The target was a protein-tyrosine-phosphatase from Photobacterium: MATHPFWTLPLEGAGSLLLTPCPGTKEADLASSIEQLKAAGATVVLTALESDELPENGVQALAKACEDAGLTWFHLPIEDDCAPAEGFEANWAAANAAAQAALNNGDNVVAHCKGGSGRTGLIAARIMLERGVAVDTLVPAIQALRPGAFTRQAHIDYIATFK

The starting design was a 70-residue minibinder: QHLSSAEERKRLLPKLYALMRRRQELEQQLRRLRRHHHRGKGGRRLERALREVDEEYERYLRRYNRYRRQ

This is the structural model for those sequences.
Amino acid sequence: MATHPFWTLPLEGAGSLLLTPCPGTKEADLASSIEQLKAAGATVVLTALESDELPENGVQALAKACEDAGLTWFHLPIEDDCAPAEGFEANWAAANAAAQAALNNGDNVVAHCKGGSGRTGLIAARIMLERGVAVDTLVPAIQALRPGAFTRQAHIDYIATFK
Amino acid sequence: QHLSSAEERKRLLPKLYALMRRRQELEQQLRRLRRHHHRGKGGRRLERALREVDEEYERYLRRYNRYRRQ
């Protein structure tokens, strides 16, 4: 069976973050990738791809695939290699509330972009900041799982504003 | 002493984070060696240490996940 890879980032409390590349873009197809993440305990999926990246990667059905599996999907577009843009916070409020509720309930929360490192690290960091984890702790933890996290200057600068 | 599932996860979490930090320290040492073109026993020792950290991390993570539902 083709595996969709993911990295579990443990948190205080009952739930964890699952850091992963875009479902359906590795060896497992989209539906299988989503089912594997669900089997790993996920109930919420946070997608950092921009809208045009979904069809570019053949995953225009991502939201529907999550809904069909019973997962709640949130779209948090971030331009590749950039910090979140001005409109990010409007999308963030609802996604963050759902993610925190899921984590507190013992469910896992998926964060992904294309490769599961750069933009994924930004989303993971924001979730962890809400949970009281300091920047000096969360950055090396995310990097230990995804070495590409916080390697672009824009991402480094962005997370530094939360120190 | 017997600890609840929540208490066990609380005890395991600092160990998991210490291993993640140690992994980053070892990765940085390896990158430094490779930037200066140092090869041999130093690099092999660091690679072995990384494997040991990853194995220990996976063992603790498995225990942590076992307590998630209890």

All structures and binding changes here were predicted by a model, and none was measured.

The first mutant was Arg9Lys/Leu16Tyr/Met20Phe/Leu61Val. On the binder's first helix, Arg9 had hydrogen-bonded to the target's Gly13 backbone, Leu16 and Met20 had rested on target Pro10, and Met20 had also reached Ala141 and Ala144. On the second helix, Leu61 had touched target Thr8. Computed binding went down sharply. The model could no longer place the binder reliably, perhaps because the new rings crowded Pro10, so the starting design remained the parent sequence.

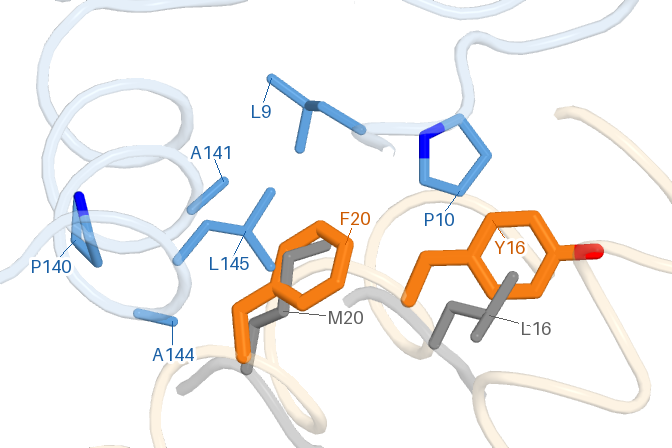
Met20Phe and Leu16Tyr near target Pro10, Ala141 and Ala144, with old side chains gray, new ones orange and target residues blue. Each close-up shows one of several predicted models, with close polar atoms joined by dashes; some don't hold up in repeat predictions, and the text doesn't count them.

Next came Leu13Met/Leu16Trp/Gln24Trp/Leu61Lys. Besides the leucines on target Pro10 and Thr8, this replaced Leu13, which lay along target Pro10, Leu11 and Glu12, and Gln24, which met target Pro140, Gln143 and Ala144. The mutant was expected to be a much weaker binder. No dependable arrangement emerged, and either the bulky tryptophans or the new charge could have been responsible.

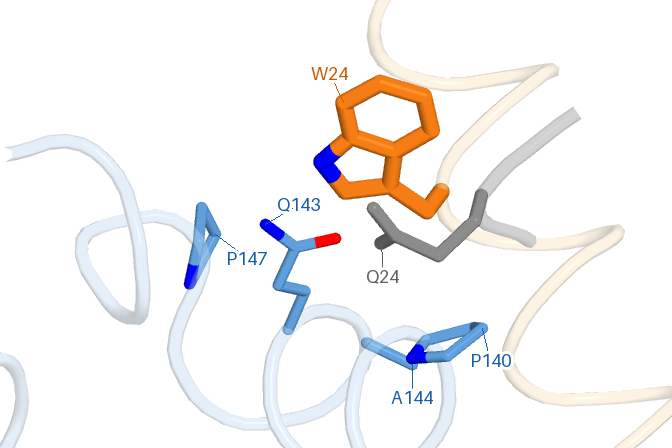
Gln24Trp beside target Pro140, Gln143 and Ala144.

Leu61Phe changed only the leucine against target Thr8. By the model, it was less likely to bind. The ring still met Thr8, but contacts shifted along the first helix, which gained target Glu12 while Arg23 left target Ala144 and Gln24 left Pro140. The larger side chain may have tilted the binder.

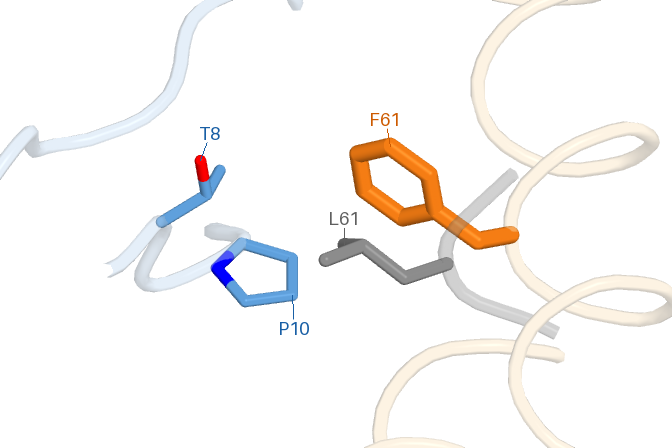
Leu61Phe with target Thr8 and Pro10.

Glu27Gln removed a charge from a first-helix residue that had no lasting contact with the target. Computed binding went up, and this became the parent sequence. Gln27 only grazed target Gln143, Ala144 and Pro147, but binder Arg23 took over Gln24's hydrogen bond to the Ala144 backbone, and Gln24 bonded to Gln143. A neutral amide probably suited the exposed carbonyl oxygens near this target helix's end better than a negative charge did.

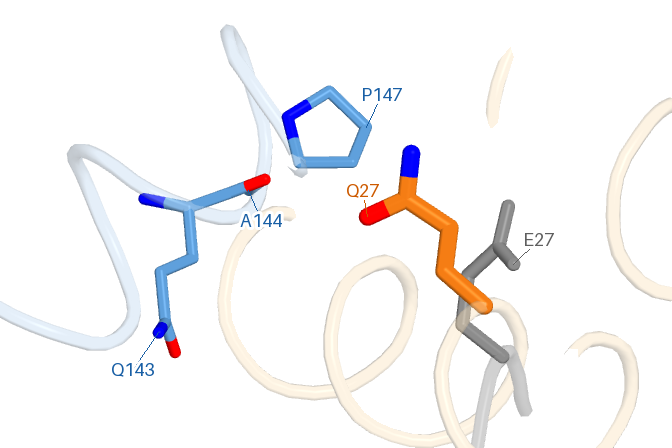
Glu27Gln near target Gln143, Ala144 and Pro147.

In Tyr64Asn/Arg69Leu, the old second-helix tyrosine had covered target Pro10 and hydrogen-bonded to Ser16 and the Leu11 backbone, while Arg69, in a loop, had no regular partner. The model made this mutant far less likely to bind. It found no convincing placement, plausibly because asparagine could not replace a ring lying against proline.

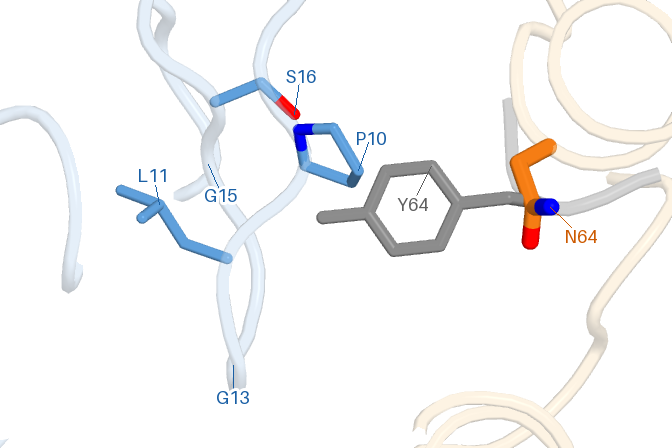
Tyr64Asn overlaid on the parent complex, with target Pro10, Leu11 and Ser16.

Arg21Ala/Arg68Gly replaced arginines that had hydrogen-bonded to the target backbone at Asp136 and Gly106, respectively. A weaker binder was expected. Neither new residue engaged the target, although binder Arg69 gained a salt bridge to target Asp107. The lost bonds, or glycine loosening the helix, could explain the decline.

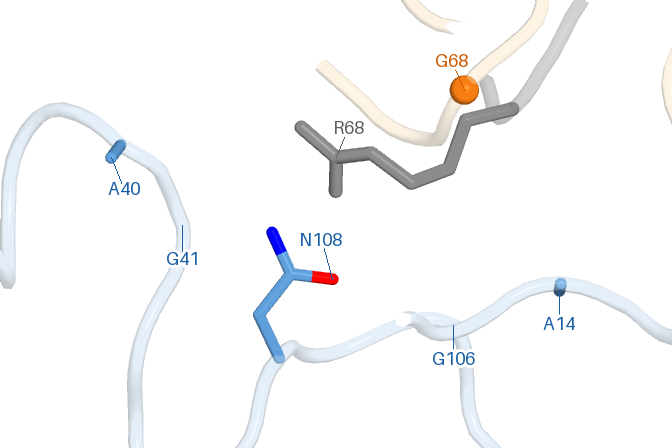
Arg68Gly near target Gly106 and Asn108.

Leu13Phe/Gln27Arg/Gln28Asn/Arg68Thr altered the leucine on target Pro10 through Glu12, the glutamine grazing Ala144, its unengaged neighbor, and the arginine bonded to Gly106. Computed binding fell steeply. The binder docked differently, with Phe13 on target Met1, Thr3 and Gln36, Arg27 bonded to the Gly106 backbone, and Thr68 on target Leu145. No single substitution could be blamed for the move.

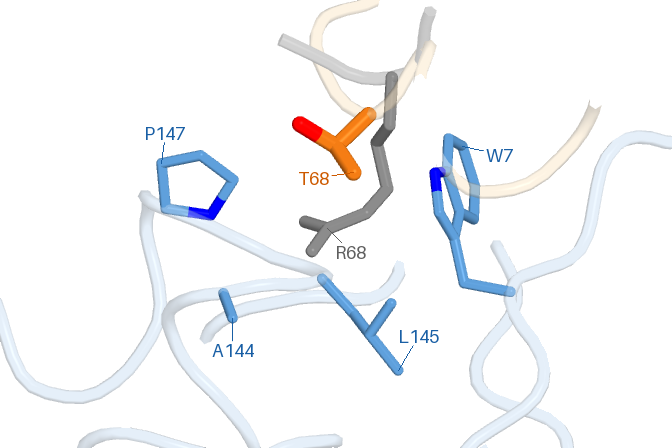
Arg68Thr near target Trp7 and Leu145, with the parent binder overlaid on the mutant's pose.

Tyr17Met/Arg68Phe again replaced the arginine at target Gly106, along with a first-helix tyrosine that had bonded to the target's Pro10 backbone and nestled among Pro10, Met128, Thr137 and Ala141. This mutant was much less likely to bind, by the model. Its position became uncertain, possibly because methionine supplied neither tyrosine's flat surface nor its hydroxyl.

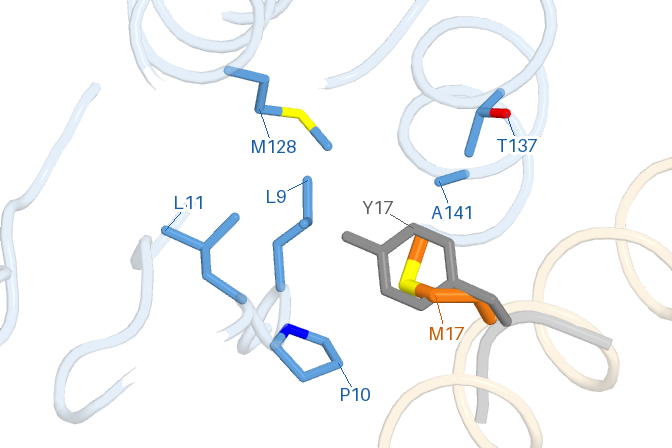
Tyr17Met overlaid on the parent complex, among target Pro10, Met128, Thr137 and Ala141.

Leu16Val/Arg23Ala shortened the leucine on target Pro10 and the arginine holding target Ala144. Computed binding went down. Val16 still reached Pro10, but Ala23 lost hold of the target, and binder Tyr17 no longer lay against Pro10 or Met128. New contacts, including a salt bridge from binder Lys10 to target Glu12, apparently did not compensate.

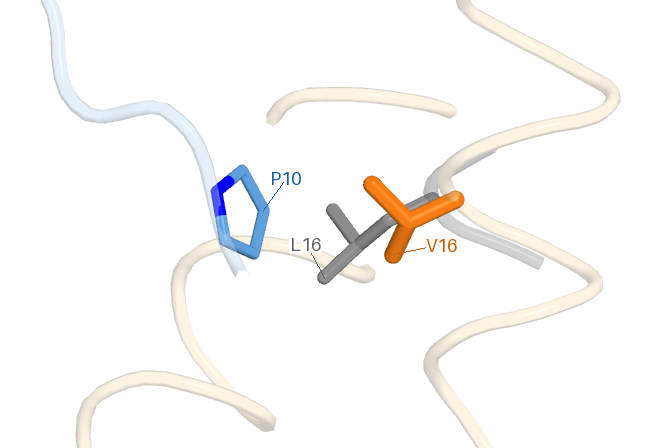
Leu16Val beside target Pro10.

Leu13Phe was then tried alone, replacing the leucine along target Pro10, Leu11 and Glu12. It was expected to be a far weaker binder. The model settled on no trustworthy complex, suggesting that this parent sequence could not accommodate the ring.

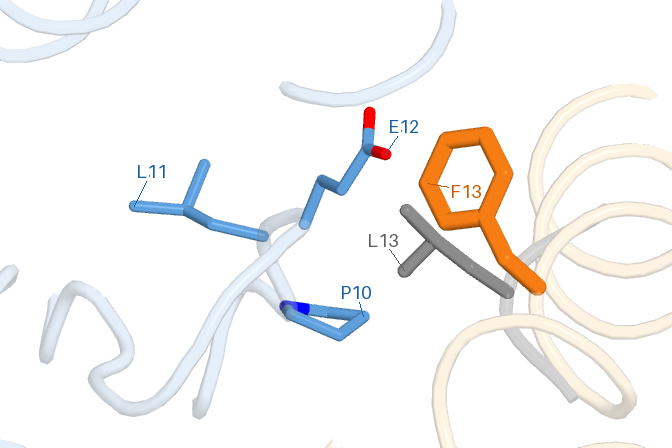
Leu13Phe overlaid on the parent complex, with target Pro10, Leu11 and Glu12.

In Leu16Ala/Arg31Thr/Tyr64Trp/Arg68Gln, the old leucine and tyrosine had shared target Pro10, Arg31 had brushed target Pro147, and Arg68 had bonded to Gly106. Computed binding dropped a long way. There was no reliable structure to explain it, though alanine may have left Pro10 poorly covered.

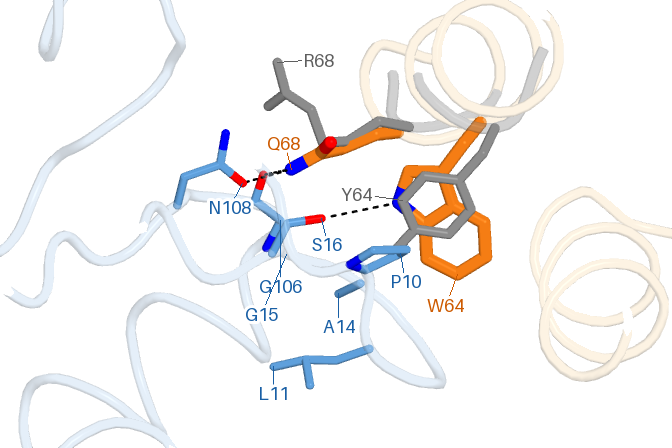
Tyr64Trp and Arg68Gln near target Pro10, Ser16 and Gly106.

Gln24Phe/Gly43Ile replaced the glutamine against target Pro140, Gln143 and Ala144, and a second-helix glycine outside the interface. The model rated it less likely to bind. Phe24 kept touching Pro140 and Gln143 but lost Ala144 and the hydrogen bond to Gln143, while Ile43 found no partner. That hinted at a preference for a polar group at position 24.

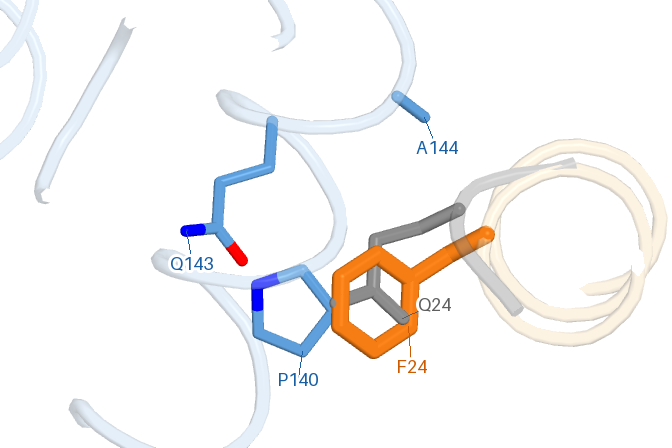
Gln24Phe with target Pro140, Gln143 and Ala144.

Met20Leu/Gln24Met changed that same glutamine and the methionine spanning target Pro10, Ala141 and Ala144. The prediction was for a weaker binder. Leu20 traded Pro10 for target Leu145, and Met24 kept Pro140 and Ala144 but lost Gln143. Again, the missing hydrogen bond was a plausible cause.

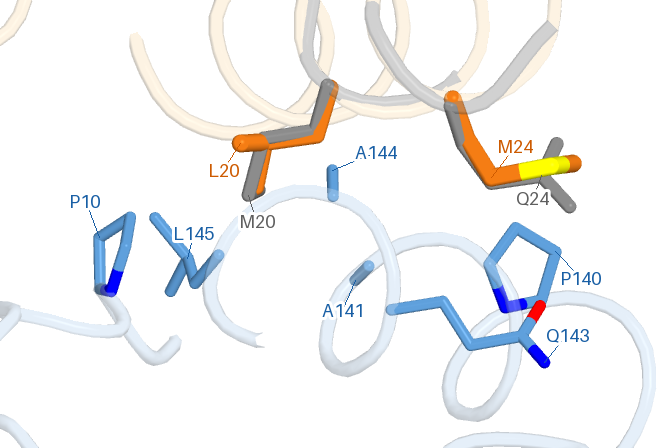
Met20Leu and Gln24Met near target Pro140, Gln143, Ala144 and Leu145.

Met20Leu/Tyr64Trp paired the same methionine substitution with replacement of the tyrosine at target Pro10, Leu11 and Ser16. By the model, this mutant was more likely to bind, and it became the parent sequence. Leu20 sat on target Ala141, Ala144 and Leu145, while Trp64 covered Pro10 and Leu11 and kept a hydrogen bond to Ser16. The broad indole and branched leucine may have fitted these nonpolar surfaces more closely. Both had appeared in poorer combinations, and neither was tested alone.

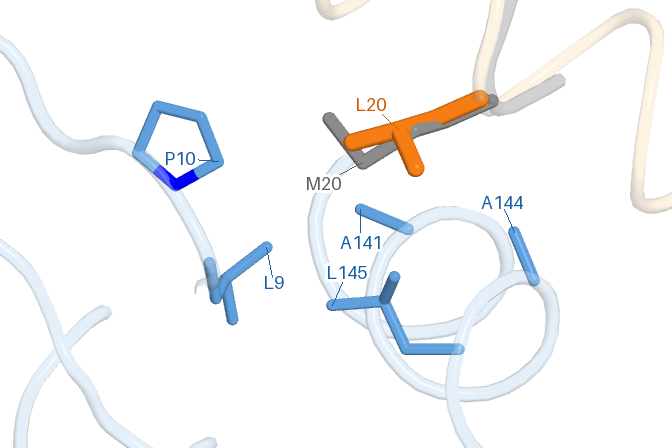
Met20Leu among target Pro10, Ala141, Ala144 and Leu145.

Leu13Phe/Gln24His/Gly43Ile/Glu56Ala changed the leucine along target Pro10 through Glu12, the glutamine bonded to target Gln143, and two second-helix residues without stable target contacts. A stronger binder was expected, and all four substitutions entered the parent sequence. Phe13 kept leucine's contacts, and His24 met Pro140, Gln143 and Ala144 while preserving the hydrogen bond that phenylalanine and methionine had lost. Ile43 and Ala56 stayed unengaged, and some packing disappeared, including Leu20 on target Ala141. The contacts did not explain the gain, or why Phe13 was now tolerated; its effect apparently depended on the rest of the binder.

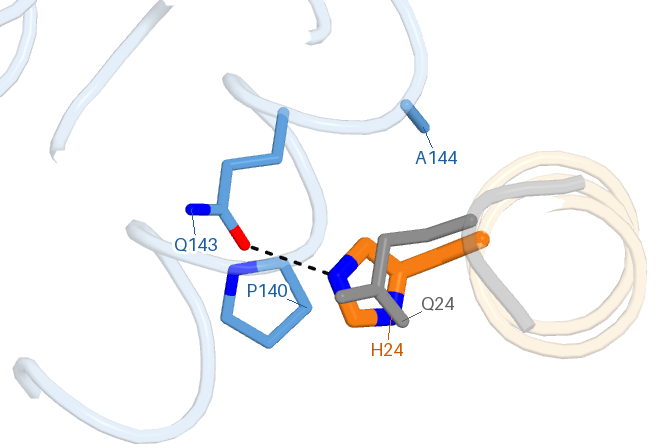
Gln24His beside target Pro140, Gln143 and Ala144.

Leu20Ala trimmed the leucine resting on target Ala144 and Leu145. Computed binding went down. Ala20 only skimmed Ala144, and binder Tyr17 regained target Thr137 but lost Pro10 and Ala141. Leucine probably both filled space and helped position the tyrosine.

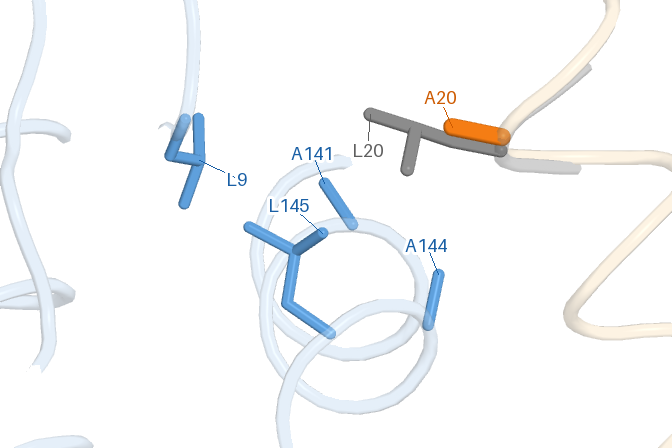
Leu20Ala near target Ala141, Ala144 and Leu145.

The best design carried Leu13Phe/Met20Leu/Gln24His/Glu27Gln/Gly43Ile/Glu56Ala/Tyr64Trp, had a confidently modelled interface, and was predicted to be far more likely to bind than the start: QHLSSAEERKRLFPKLYALLRRRHELQQQLRRLRRHHHRGKGIRRLERALREVDEAYERYLRRWNRYRRQ

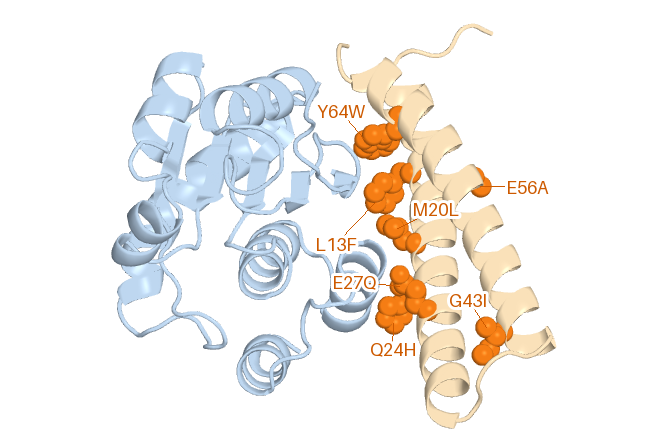
The whole final complex, with the target pale blue, the binder pale orange and substituted side chains as orange spheres.

The predictions favored a binder that surrounded target Pro10 with nonpolar side chains: leucine at 16, tyrosine at 17, a hydrogen-bonding aromatic at 64, and leucine or, in a suitable background, phenylalanine at 13. Against the target helix around Ala144, they favored a substantial aliphatic residue at 20, arginine at 23, a hydrogen-bond partner for Gln143 at 24, and glutamine over glutamate at 27. Binder Tyr57 and Leu61 held target Thr8. The predictions disfavored alanine at 20 and phenylalanine at 61 and, on the less direct evidence of combined substitutions, nonpolar residues at 24 and loss of the rings at 17 or 64.